The surface this binder covered was mostly one face of a helix, where aromatic and aliphatic side chains lay among charged ones, together with a neighbouring strand and loops. It belongs to a RusA family crossover junction endodeoxyribonuclease from Clostridioides mangenotii.

Target sequence: MKVEFTIPGECVSKDRPRFNNGHARTTDKTRYFEQSIKYLYGKRHYFEGLIIVSIDIYSKKPKNPSYIRPTKKDIDNMVKAVLDGLNGKAFKDDRYICELHASKHYSNDPRVEVTIEDLI

The starting design, a 78-residue minibinder: QIQELDFEIDGKTFRVKFPAPKKVAKRAKKLLNKRIKSGEIKTAESLLGHYLSFLVDEMPPEMKGIDLLKDLSIEPIN

In silico complex, binder last:
Amino acid sequence: MKVEFTIPGECVSKDRPRFNNGHARTTDKTRYFEQSIKYLYGKRHYFEGLIIVSIDIYSKKPKNPSYIRPTKKDIDNMVKAVLDGLNGKAFKDDRYICELHASKHYSNDPRVEVTIEDLI
Amino acid sequence: QIQELDFEIDGKTFRVKFPAPKKVAKRAKKLLNKRIKSGEIKTAESLLGHYLSFLVDEMPPEMKGIDLLKDLSIEPIN
């Protein structure tokens, strides 16, 4: 079984909360991002075995980028936010992910493209 | 308070309900209608995705504690 779906918008990462006034908004933003993934996934297939996951992250290009690919947010924190959104909705637990591919790119259409597939 | 926004895509009308300040609803309506007109949003699923992205980015603090899985709905009206 293979599911492909797109999450529109900028990917959120599980960054450390800011110490000051932004703390509550950062926590709420991550929680809402995860909830939005659950809502968008909807009635798609629920995977019950070992799975392969690909997460391709597309971020808006800044005016003068220092590199040809995004460097501002750590890819592991971005992947964690996406997987936490899928956890319990697309599969029981991310421990069943036996292969994980992740990438980040610039694009004029910010989004996250997710592929989930049975190992066998 | 519950806001209701109606969006027309390809001759079909979809109603979105969510608890939000009136200012948030006005911004969402303007932005999402612009994206419908430009062709960026062509389906109800795409509308839902763009609307959720807007809420994630623009959600004011007074909406803290809102459960999108319970409090947000999008339905066709015919």

Every structure and binding change here was computed by a model, and none was measured.

At the start, the binder's second helix laid Leu48, Leu52 and Val56 along the target helix, from Leu40 and Tyr39 back to Phe33, Tyr32 and Lys29. The loop after it added contacts around the two target tyrosines. Each trial made two mutations in the parent, the best design so far. Mutated residues are always the binder's, and the partners they touch are the target's.

Trial 1 made Glu45→Gln and Gly49→Asn, and predicted binding went down sharply. The model could no longer place the binder reliably. Glu45 had formed a salt bridge with Arg44, which neutral glutamine cannot do. Gly49 had grazed Pro8 and Leu40, where an added side chain may not fit.

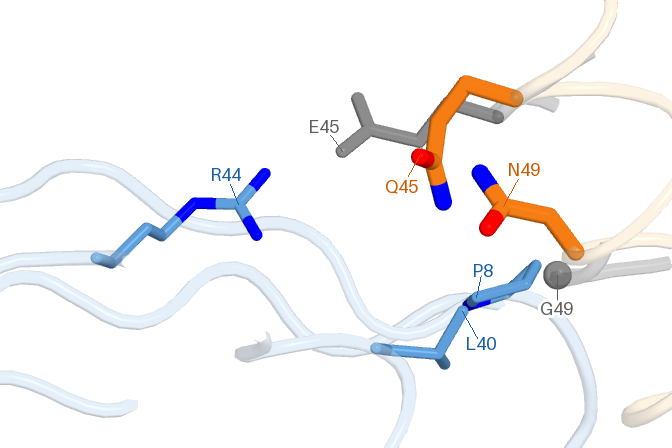
Gly49→Asn and Glu45→Gln near target Pro8, Leu40 and Arg44, with old side chains gray, new ones orange and target residues blue. Dashes in these pictures mark polar contacts in a single prediction; the description keeps to bonds found in a majority of the models.

For Pro61→Asp and Lys64→Val in trial 2, the model reported essentially unaltered binding. Asp61 turned a glancing contact with Arg25 into a salt bridge, while position 64 stayed marginal. Binder Met59 also gained Arg25, and binder Gly65 a backbone hydrogen bond to Asp28. These additions brought no net benefit, and the parent stayed.

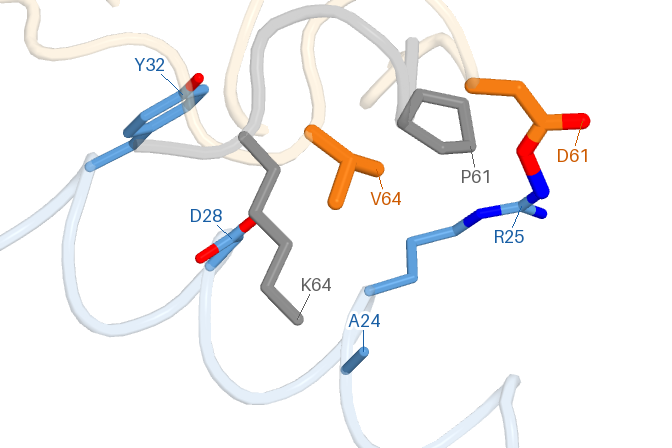
Lys64→Val and Pro61→Asp with target Ala24, Arg25, Asp28 and Tyr32.

Trial 3 examined Glu45→Tyr with Leu48→Ile, and the result was a large predicted gain over the parent. Tyr45 gave up the Arg44 salt bridge, but hydrogen-bonded to the backbone of Thr6 and rested against Leu40. Ile48 kept Tyr39 and let go of Leu40. Elsewhere, binder His50 lost Pro8, and binder Met63 its backbone bond to Tyr32. Tyrosine plausibly suits a spot offering both a greasy side chain and a free backbone group, though Ile48 may share the credit. This variant became the parent.

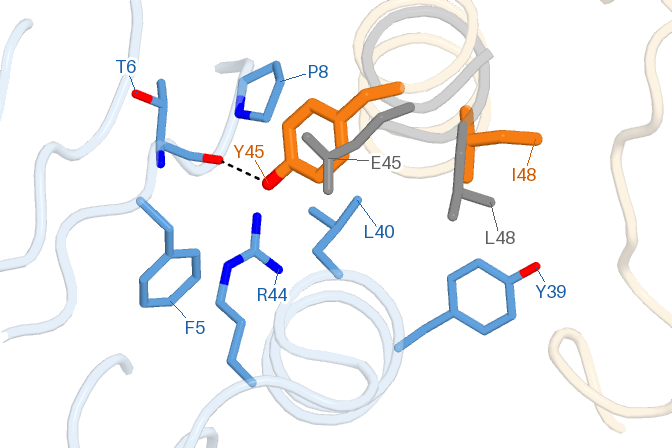
Glu45→Tyr and Leu48→Ile with target Thr6, Tyr39, Leu40 and Arg44.

Next to that parent, the Tyr45→Thr and Val56→Ala variant of trial 4 was predicted to bind far worse. No dependable complex emerged. Both mutations shortened a contacting side chain: threonine probably could not reach Thr6, and alanine offered less to Lys29, Tyr32 and Phe33.

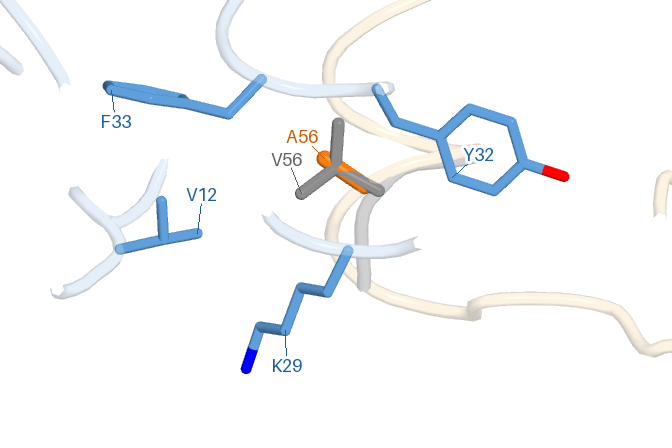
Val56→Ala with target Lys29, Tyr32 and Phe33.

With Val56→Ala and Leu68→Asn in trial 5, the modelled association deteriorated greatly. Ala56 kept Tyr32 and Phe33 but lost Lys29, which formed a salt bridge with binder Asp57. Asn68 still lay against Tyr32. Much of the contact pattern survived, so the likely cost was less nonpolar surface around the target's aromatic rings.

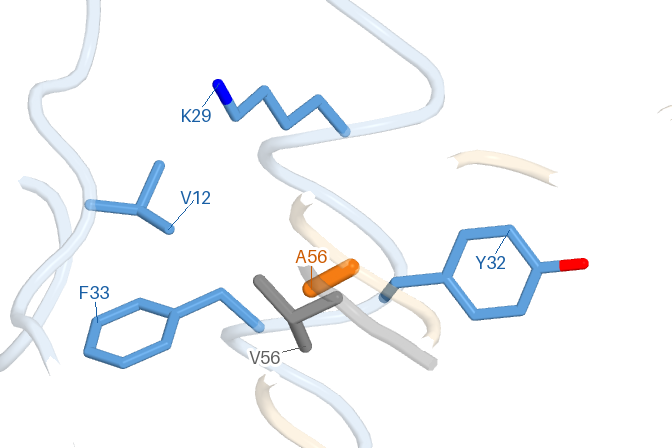
Val56→Ala beside target Val12, Lys29, Tyr32 and Phe33.

Trial 6 brought Tyr45→Met and Leu52→His, and computed binding fell steeply. The binder's position became uncertain. Methionine cannot reproduce the hydroxyl's bond to Thr6, and histidine put a polar ring where leucine had nestled among Ser36, Tyr39 and Leu40.

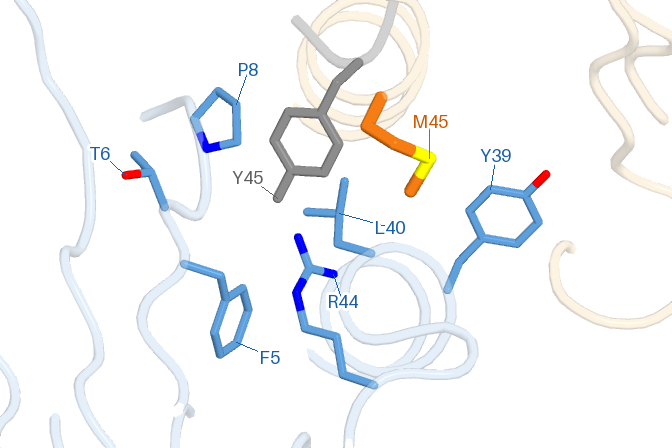
Tyr45→Met with target Thr6, Leu40 and Arg44.

The prediction for Val56→Arg and Asp57→Glu, trial 7, was badly impaired binding. There was no trustworthy arrangement to inspect. A long, positive arginine seems a poor match for valine's place between two aromatic rings and Lys29. Asp57 had only brushed that lysine, and glutamate kept its charge.

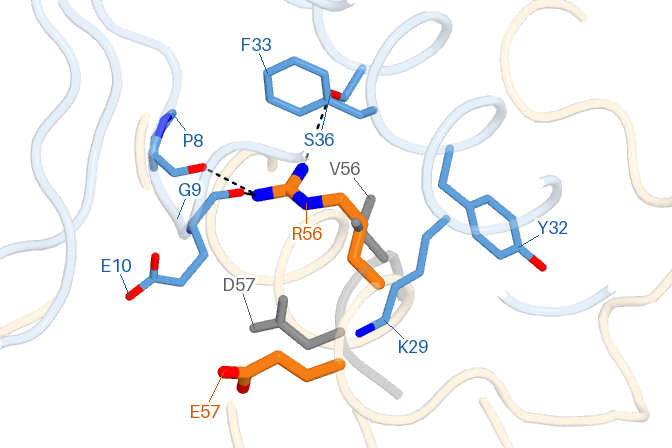
Val56→Arg and Asp57→Glu with target Lys29, Tyr32 and Phe33.

Trial 8 tested Leu52→Ile and Met59→Gln, giving a large predicted loss against the parent. The model did not settle on a binding mode. Met59 had stretched along Arg25, Asp28, Lys29 and Tyr32, and glutamine is similar in length but more polar. Isoleucine branches closer to the backbone than leucine, which might have spoiled the fit at 52.

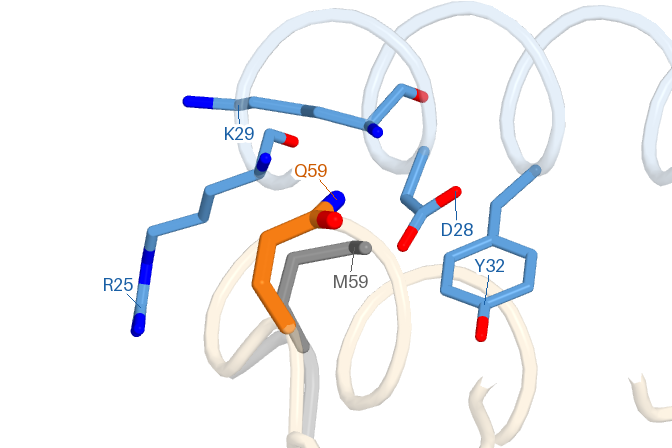
Met59→Gln with target Arg25, Asp28, Lys29 and Tyr32.

The Met63→Pro and Leu69→Asn variant of trial 9 was expected to bind much worse than the parent. Leu69 had leaned on Gln35 and Tyr39; Asn69 hydrogen-bonded to both their backbones and touched Lys38 and Tyr39. Binder Asp57 and Leu68 gained contacts too. However, Pro63 lost methionine's faint touch on Tyr32, and binder Met59 slipped off Asp28 and Lys29. Proline may have reshaped the loop, and the extra polar bonds may not have repaid the cost of shedding water.

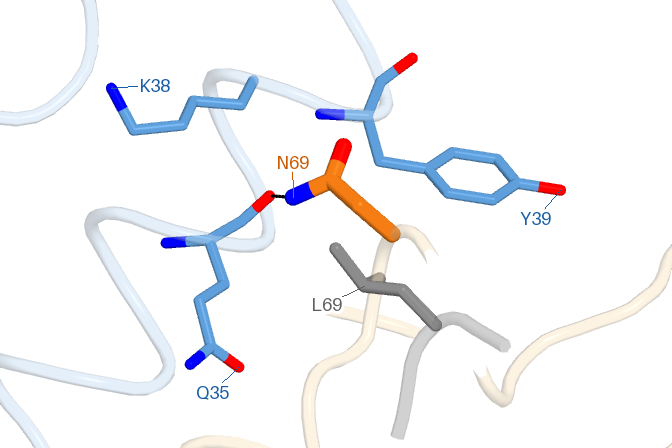
Leu69→Asn with target Gln35, Lys38 and Tyr39.

With Ser53→Leu and Met63→Pro in trial 10, the computed association weakened severely. The docking was unreliable. Ser53 had sat just within reach of Pro8, Gly9 and Glu10, perhaps too tight a space for leucine, and proline again restricted the loop's backbone.

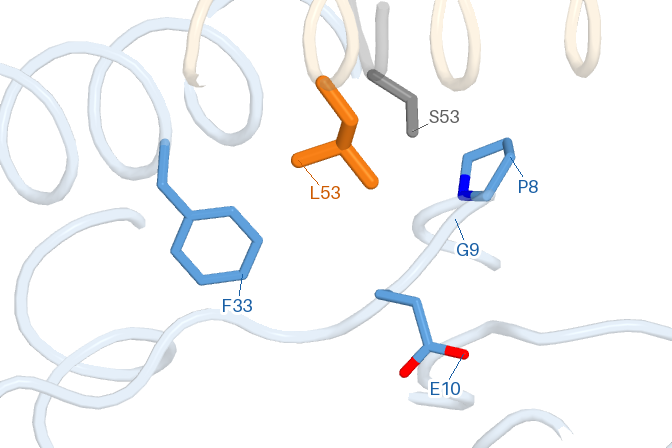
Ser53→Leu with target Pro8, Gly9, Glu10 and Phe33.

In trial 11, Leu52→Phe and Asp57→Asn lowered predicted binding. Phe52 kept Ser36 and Tyr39 but lost Leu40, and Asn57 no longer brushed Lys29. Binder Leu72 also lost its backbone hydrogen bond to Tyr39, suggesting that the bulkier ring nudged the neighbouring loop.

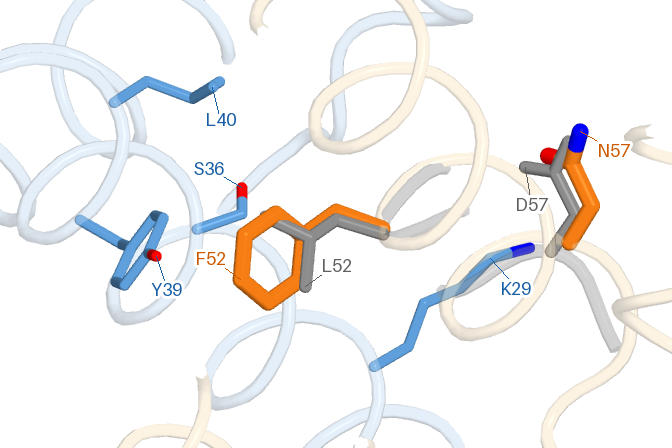
Leu52→Phe and Asp57→Asn with target Lys29, Ser36, Tyr39 and Leu40.

For Gly49→Leu and Leu69→Val in trial 12, the model indicated heavily impaired binding. It found no convincing placement. Leucine added bulk where glycine had lain near Pro8 and Leu40, while valine shortened the reach toward Gln35 and Tyr39.

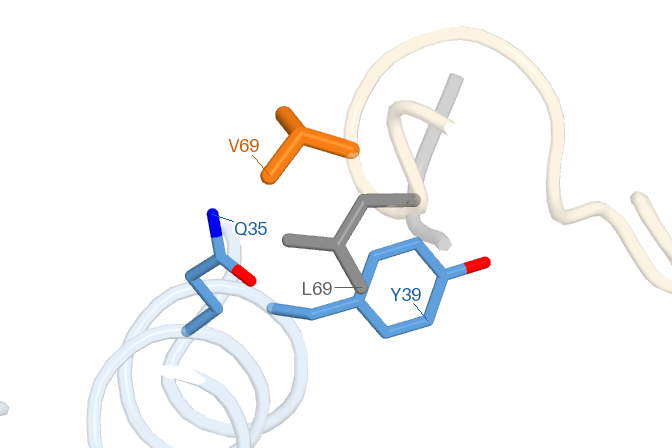
Leu69→Val, laid onto the earlier design's pose, with target Gln35 and Tyr39.

Trial 13 examined Tyr45→Phe and Asp57→Lys, and the result was a large predicted loss. Phe45 still touched Leu40 and added Arg44, but without a hydroxyl it made no bond to Thr6. Lys57 remained at the fringe of Lys29, now with a like charge. Either the missing bond or repulsion could explain the drop.

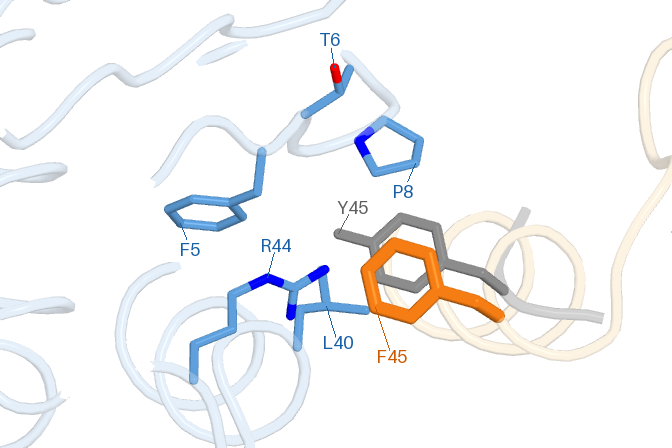
Tyr45→Phe with target Thr6, Leu40 and Arg44.

Compared with the parent, the Leu55→Ile and Leu68→Phe variant of trial 14 was predicted to bind better. Ile55 met Tyr32 as leucine had. Phe68 kept Tyr32 and extended to Gln35, so its broader ring may have covered more of the helix face, though neither mutation was tested alone. Both were carried forward in the new parent.

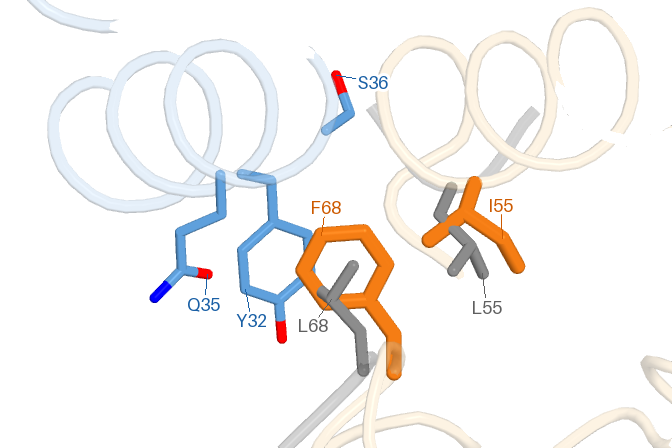
Leu68→Phe and Leu55→Ile with target Tyr32, Gln35 and Ser36.

With Gly49→Trp and Phe68→Val in trial 15, the modelled association worsened drastically. The complex was left unresolved. The largest side chain replaced the smallest beside Pro8 and Leu40, and valine removed the ring spanning Tyr32 and Gln35.

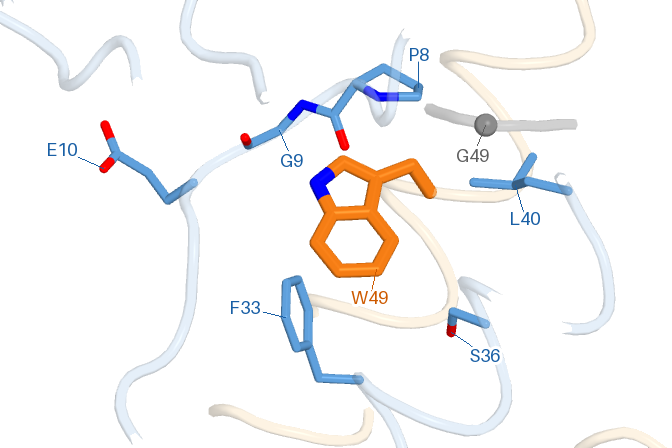
Gly49→Trp with target Pro8, Phe33, Ser36 and Leu40.

Trial 16 paired Gly49→Glu with Phe68→Asn, and predicted binding plunged. Again the binder had no clear position. Glutamate brought a charge toward nonpolar Pro8 and Leu40, and asparagine offered Tyr32 little greasy surface. Four different replacements for Gly49 had now accompanied a lost pose, hinting at limited room, although each came with a second mutation.

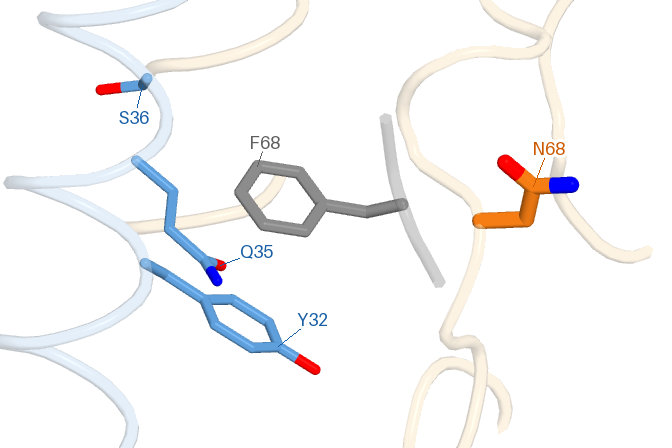
Phe68→Asn, laid onto the earlier design's pose, with target Tyr32, Gln35 and Ser36.

The best design was that of trial 14, carrying Glu45→Tyr, Leu48→Ile, Leu55→Ile and Leu68→Phe. It was predicted to bind far better than the start, with a confidently modelled interface.

Final sequence: QIQELDFEIDGKTFRVKFPAPKKVAKRAKKLLNKRIKSGEIKTAYSLIGHYLSFIVDEMPPEMKGIDFLKDLSIEPIN

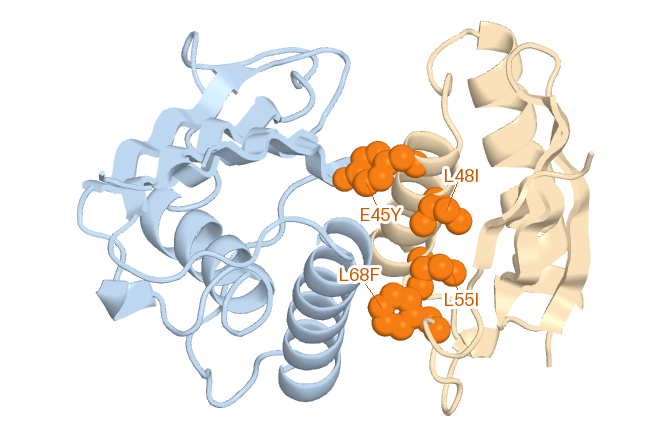
The whole final complex, with the target pale blue, the binder pale orange and side chains that differ from the start as orange spheres.

The predictions favored a binder that covered the target helix from Tyr32 to Leu40 with well-fitted nonpolar side chains. On the binder's helix, that meant Ile48 against Tyr39, Leu52 against Ser36 and Leu40, and Ile55 and Val56 around Tyr32, with Val56 also meeting Phe33. In its loop, flexible Met59 lay along Asp28, Lys29 and Tyr32, aromatic Phe68 spanned Tyr32 and Gln35, and Leu69 and Leu72 covered Tyr39, the latter adding a backbone hydrogen bond. Position 45 did best as tyrosine, with a ring for Leu40 and a hydroxyl for the Thr6 backbone.

Because mutations came in pairs, the cautions are inferences. The predictions disfavored enlarging binder Gly49 or Ser53, reshaping Leu52, shrinking or charging Val56, putting proline at 63, and making the nonpolar loop contacts smaller or polar. New salt bridges at the edge did not come with better predicted binding.